Student: The target is a FliG C-terminal domain-containing protein from Paracoccaceae.

Target sequence: MSAQDESFADGVRKAIFTFAHIHERLNPRDVPKVLREVPQNDLVTALAAALPVPDSDEGRSAEFLLANMSQRMAATLRDEVETRGKVKMKDAESAMAAVVASLRDLVDAGEISLVTDDDEE

Starting nanobody, numbered sequentially along the chain: QVQLVESGGGLVQVGGSLRLSCVVSGSSLELLVIGWYRQAPGKRREMVADIYNRGVTFYAGSVKGRFTISRDNAKKTSYLQMNNVKPEDTGVYYCRLLGNRIYWGQGTQVTVSS

In silico complex, binder last:
């Protein structure tokens, strides 16, 4: 593998960001900023799709978001998720994309930065 | 600079218990997510448990009900209490901090023997 192959693969990895990546790439401190920008219906729909699969990266991201907001907001959202029930795959994909879009807008505006995995020597 | 030092690993019999500690220097723990991860030989590092700033916890399904994560912000320490250990719990256990960056400790070996 050449150094150019490694640089290309790294660039693709950094460019691809989905709902599943949130729990590893979003600073917990920035969760309230992101949630302020997401319409609540999209947030509830994304959570309703992800919470039933807790062992997935999507489920992990959903729990991450809930753990890093106020207890009252989290309780409200969990109640709304329970009422919503199962969601269609298309609606889940659209809602997850809306959450990611709000997050990407904040990154592009320089208001938050995504977490990187830095090793110490 | 942030440093994480794990301790408490060692040899433990199936069904036994161990308590791991992670001491953090160079940072306040406030607003950070503290986690424990483990890596068995030939396998990828996997999440074991996380504990968030307000004390909310999350566990991998394979350890839920057997392991307990806690944190003491005043001592800059996280603990992983491992009960009813199984052979599949064998591996190197790493402390992780998630904040503006991810920080890892050097790990402590846990070996579960029959």
């Amino acid at each position: 593998m050449s150094a150019q192959d490694e640089s290309f693969a790294d660039g693709v990895r950094k460019a691809i960001f989905t709902f599943a990546h949130i729990h590893e790439r979003l600073n917990p401190r920035d969760v309230p900023k992101v949630l302020r920008e997401v319409p609540q219906n999209d947030l509830v729909t994304a959570l309703a799709a992800a919470l039933p699969v807790p062992d997935s990266d999507e489920g992990r991201s959903a729990e991450f978001l809930l753990a890093n907001m106020s207890q009252r907001m989290a309780a409200t959202l969990r109640d709304e998720v329970e009422t919503r029930g199962k969601v269609k795959m298309k609606d889940a994909e659209s809602a997850m994309a809306a959450v990611v879009a709000s997050l990407r807008d904040l990154v592009d505006a320089g208001e938050i930065s995504l977490v990187t995995d830095d090793d110490e020597e | 600079q942030v440093q994480l030092v794990e301790s408490g690993g060692g040899l433990v019999q199936v069904g036994g218990s161990l308590r791991l500690s992670c001491v953090v220097s160079g940072s306040s723990l406030e607003l950070l997510v503290i986690g424990w991860y483990r890596q068995a030989p030939g396998k990828r590092r996997e999440m074991v448990a996380d504990i968030y700033n307000r004390g909310v916890t999350f566990y991998a399904g394979s350890v839920k009900g057997r392991f307990t994560i806690s944190r003491d912000n005043a001592k800059k320490t996280s603990y992983l209490q491992m009960n009813n250990v199984k052979p599949e719990d064998t591996g190197v256990y790493y402390c992780r901090l998630l904040g503006n960056r991810i920080y890892w400790g050097q790990g402590t070996q846990v070996t579960v023997s029959s």

Tutor: Every structure and binding change here is a computational prediction rather than an observation.

Student: How does G99N, in the binder's CDR3, fare against the starting design?

Tutor: It is predicted to fare worse. Neither version settles reliably on the target, so there are no contacts to explain why. The starting design remains the parent.

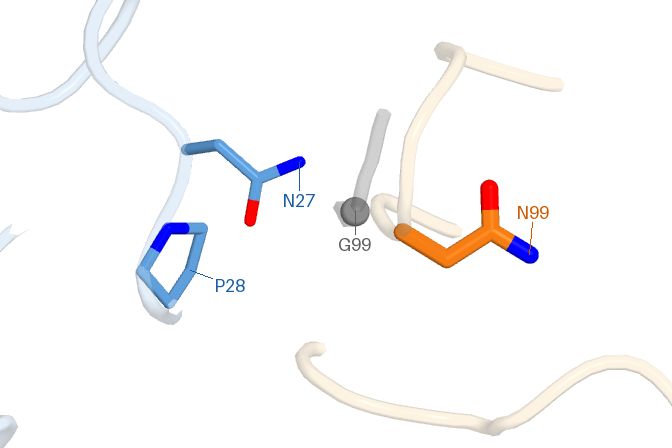
G99N near target N27 and P28, with the old side chain gray, the new one orange and target residues blue. Throughout, dashed lines are the polar contacts of just the one model drawn; the discussion ignores those that don't recur across predictions.

Student: Does Y103I, also in CDR3, reduce binding?

Tutor: No, predicted binding roughly holds. Swapping the aromatic ring for a branched aliphatic side chain leaves the placement uncertain, and the parent keeps Y103.

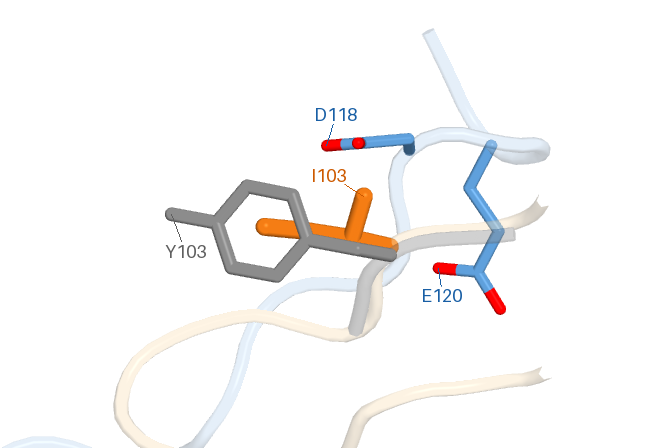
Y103I with target D118 and E120.

Student: Is R101S, in the same loop, an improvement?

Tutor: No, it's a predicted step backward. It removes a long, positively charged side chain, but without a dependable complex we cannot name a lost contact.

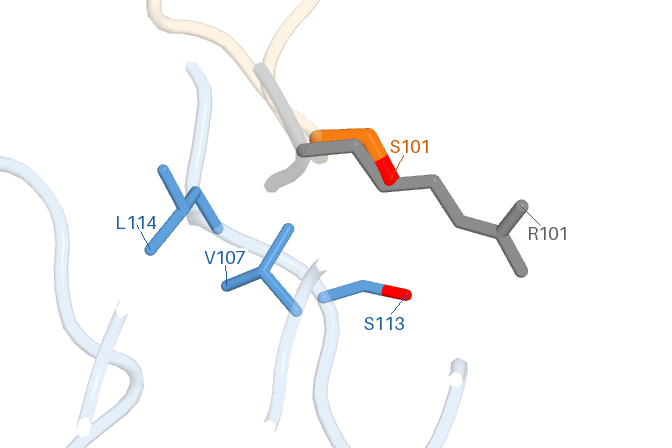
R101S with target V107, S113 and L114, the parent overlaid on the variant's pose.

Student: Is binding preserved, improved or reduced following Y52N/G99L?

Tutor: Reduced, in the prediction. CDR2 loses an aromatic ring while CDR3 gains a bulky leucine. The binder's position is still unresolved, and either substitution could be responsible.

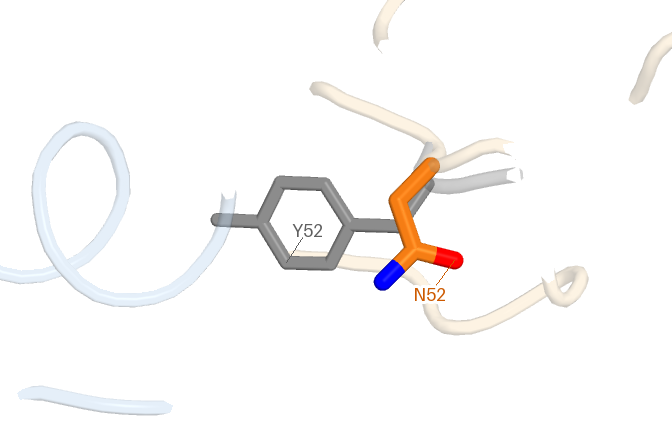
Y52N with the parent overlaid on the variant's pose and no target residue close enough to draw.

Student: How does R54N/N100S compare with the parent?

Tutor: It is predicted to fare far better, and it becomes the parent. The binder now has a defined placement: N54 in CDR2 rests against target A67, and S100 in CDR3 grazes target N27 and V115. Both side chains are smaller than before, which may let the loops approach, but this round cannot divide the credit.

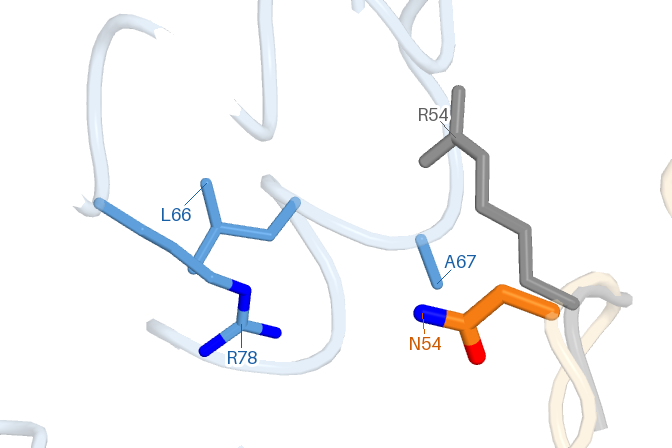
R54N with target L66, A67 and R78, the parent overlaid on the variant's pose.

Student: Does N53V, in CDR2, reduce binding?

Tutor: Yes, predicted binding falls sharply. Valine brushes target A67 and N68 just as asparagine does, and binder L98 even gains packing against target P28, so the contacts don't explain the loss. Perhaps asparagine better supports the loop's shape.

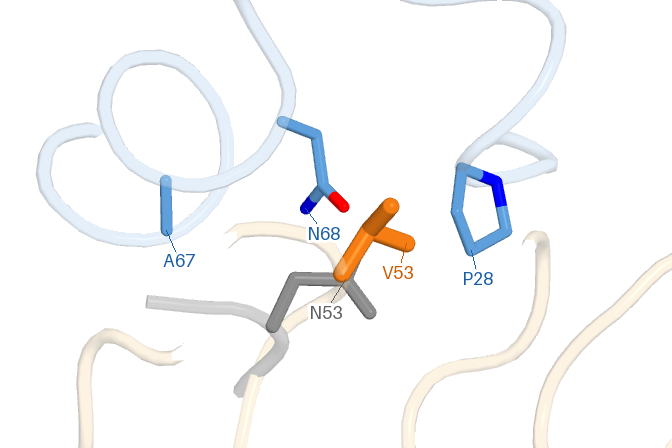
N53V with target P28, A67 and N68.

Student: Is N54T/R101E an improvement over the parent?

Tutor: No, it's a large predicted step backward. In the parent, N54 sits against target A67 and R101 lightly touches target V115 and E120, whereas the variant has no reliable placement. Putting a negative charge near E120 could be repulsive, though threonine may also contribute.

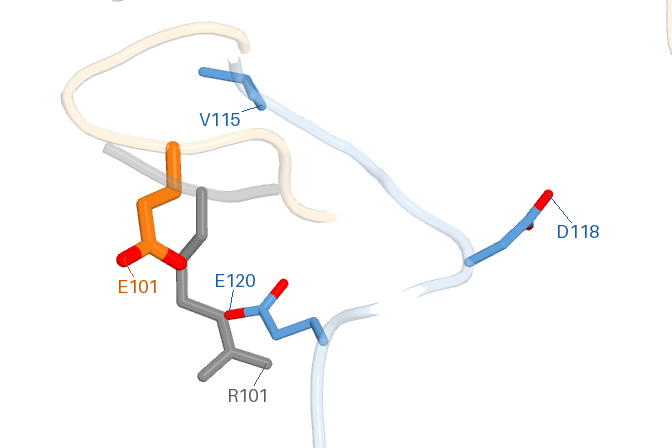
R101E with target V115, D118 and E120.

Student: What happens to binding with N54D alone?

Tutor: It is predicted to be greatly reduced. The fit against target A67 gives way to an uncertain complex. Aspartate is nearly asparagine's shape, so the likely problem is its negative charge, perhaps because target E63 lies nearby.

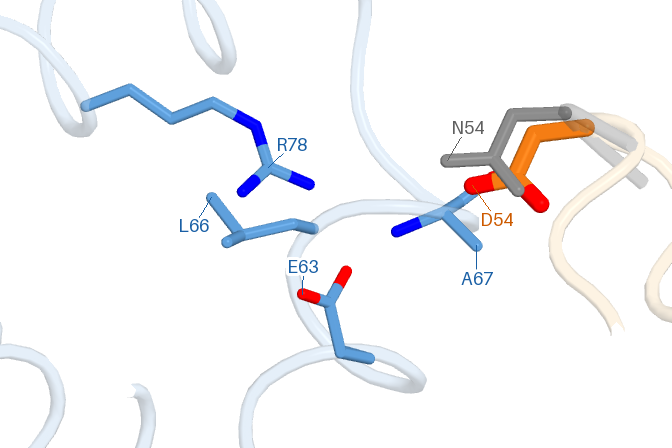
N54D overlaid on the parent's pose, with target E63, L66, A67 and R78.

Student: How does G99S fare against the parent?

Tutor: Far worse, by prediction. The glycine skims target N27, P28 and V115, but with serine the binder no longer docks convincingly. A hydroxyl may be poorly accommodated beside that proline and valine.

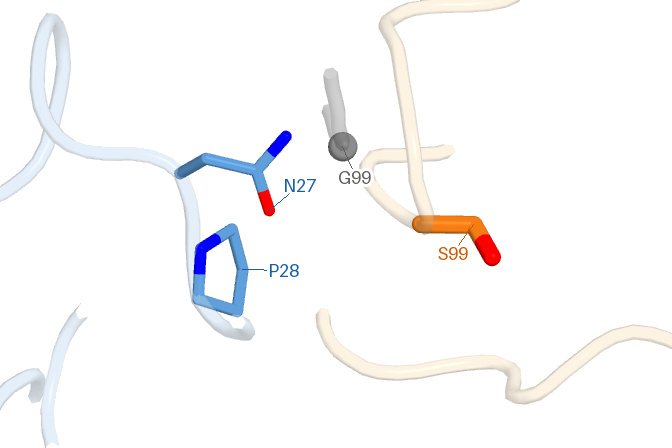
G99S with target N27 and P28.

Student: Does S100Y reduce binding?

Tutor: Yes, the predicted drop is large. Serine makes only glancing contact with target N27 and V115, and tyrosine leaves the placement unresolved. Both carry a hydroxyl, which suggests that the ring is too bulky here.

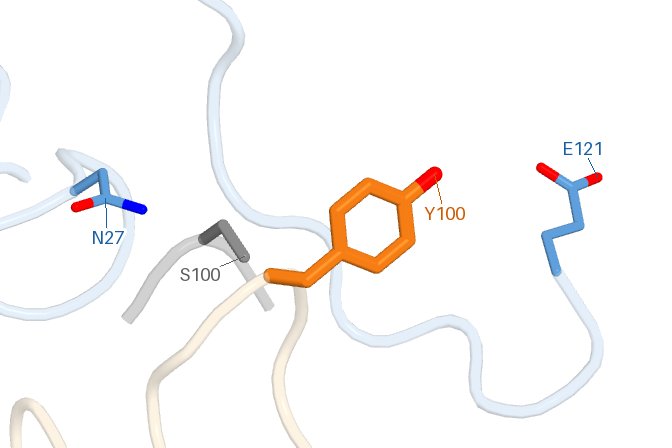
S100Y with target N27 and E121.

Student: Is R101G an improvement?

Tutor: No, it's a major step backward in the prediction. Arginine's contact with target V115 and E120 is light, yet without it no trustworthy complex emerges. Its charge probably suits the target's acidic tail, and glycine may also loosen CDR3.

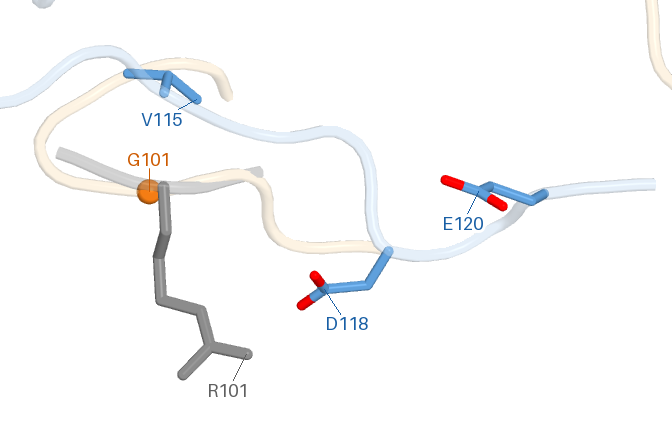
R101G with target V115, D118 and E120.

Student: Is binding preserved, improved or reduced following G99A?

Tutor: Improved, as modelled, and A99 is carried forward. Like glycine, alanine only grazes target N27, P28 and V115, but the surroundings shift. Binder V33 gains packing against target P28, while binder L98 leaves target E24 for P28 and F64. A methyl group may steady the loop without serine's polarity or the bulk of larger residues.

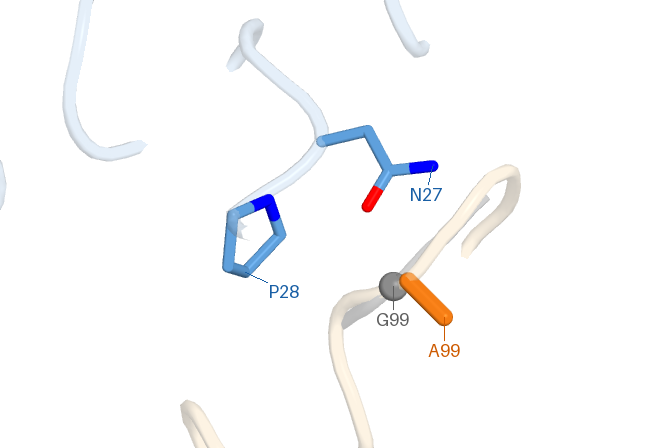
G99A with target N27 and P28.

Student: How does Y52H compare with this new parent?

Tutor: It is predicted to fare far worse. The tyrosine lies against E63, F64 and A67 on a target helix, and with histidine the docking becomes uncertain. The smaller, more polar ring probably covers that surface poorly.

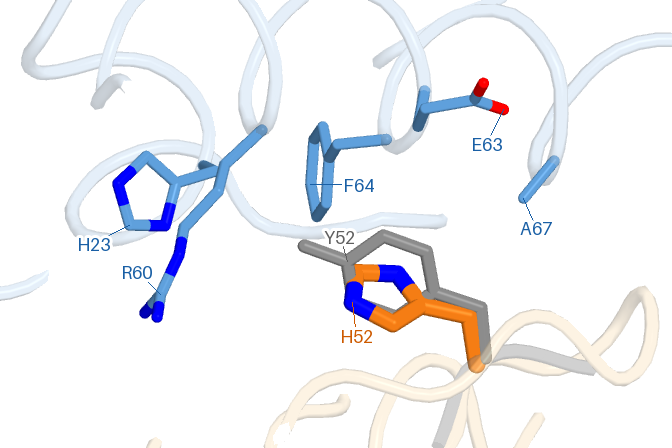
Y52H overlaid on the parent's pose, with target H23, R60, E63, F64 and A67.

Student: Does V33K/N54V reduce binding?

Tutor: Yes, it is expected to reduce it heavily. The parent's V33, in CDR1, nestles against target P28 and F64, and its N54 meets target A67. The variant has no dependable fit. A long, charged lysine seems ill suited to that nonpolar patch, but the two effects can't be separated.

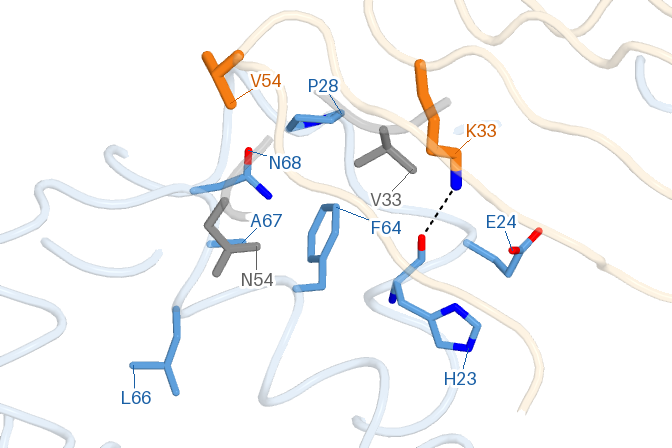
V33K/N54V with target H23, E24, P28, F64, L66, A67 and N68.

Student: Is V33T an improvement over the parent?

Tutor: Yes, a predicted improvement, and it becomes the parent. Threonine touches target P28 and F64 more lightly than valine, and binder L98 loses its packing on F64. However, binder S28 and the backbone of binder E30 gain hydrogen bonds to target R29, and binder L31 now rests on target N68. This similarly sized, more polar residue seems to let CDR1 settle differently.

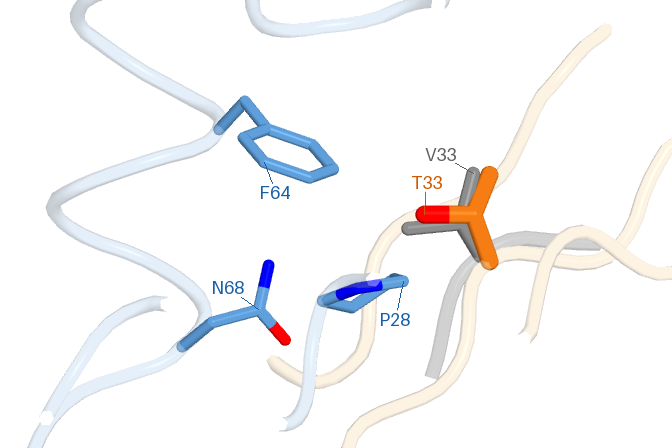
V33T with target P28, F64 and N68.

Student: And is binding preserved, improved or reduced following L31Q/A99Y?

Tutor: Greatly reduced, the prediction says. In the parent, L31 leans on target N68 and A99 skims target N27, P28 and V115, while the variant cannot be placed with confidence. Tyrosine may crowd a site that suits alanine, though losing the leucine could matter too.

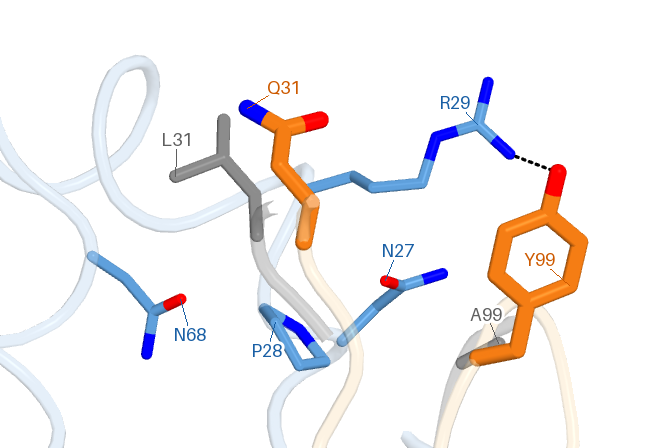
L31Q/A99Y with target N27, P28, R29 and N68.

Student: Which design is best overall?

Tutor: The one carrying V33T/R54N/G99A/N100S. It is predicted to bind far better than the start, with a confidently modelled interface.

Final sequence: QVQLVESGGGLVQVGGSLRLSCVVSGSSLELLTIGWYRQAPGKRREMVADIYNNGVTFYAGSVKGRFTISRDNAKKTSYLQMNNVKPEDTGVYYCRLLASRIYWGQGTQVTVSS

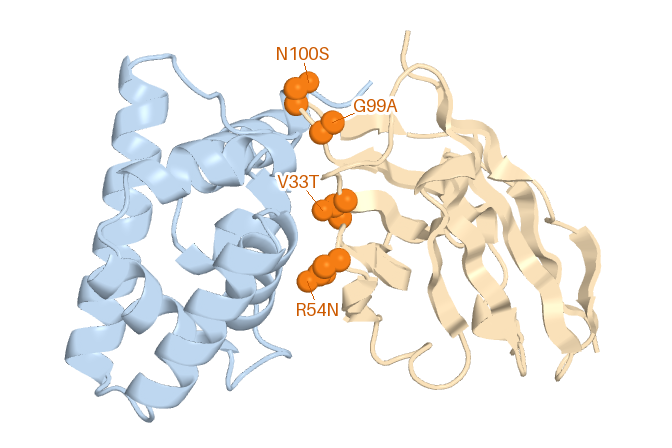
The final complex, with the target pale blue, the binder pale orange and side chains that differ from the start as orange spheres.

Student: So what does this target want from a binder?

Tutor: The predictions favor covering three regions. At target P28 and R29, binder L32 packs against both and L98 against P28, while S28 and the E30 backbone hydrogen-bond to R29.

Along the target helix from R60 to N68, binder Y52 lies across E63, F64 and A67 and hydrogen-bonds to the R60 backbone. Binder F58 packs against R60 and E63, N54 against A67, and L31 against N68. Salt bridges join binder D50 to target R60, and framework K64 to the nearby target D55.

At the target's tail, binder R101 packs against D119 and hydrogen-bonds to its backbone. Binder L98 and I102 cover V115, and I102 and framework W104 rest on E120. Many of these contacts are never varied, so their individual worth is unknown.

Among the binder positions explored, the predictions favor threonine at 33, tyrosine at 52, asparagine at 53 and 54, alanine at 99, serine at 100 and arginine at 101. They disfavor a smaller ring at 52, valine at 53, negative charge at 54, polar side chains at 99, bulk at 100 and losing the arginine at 101.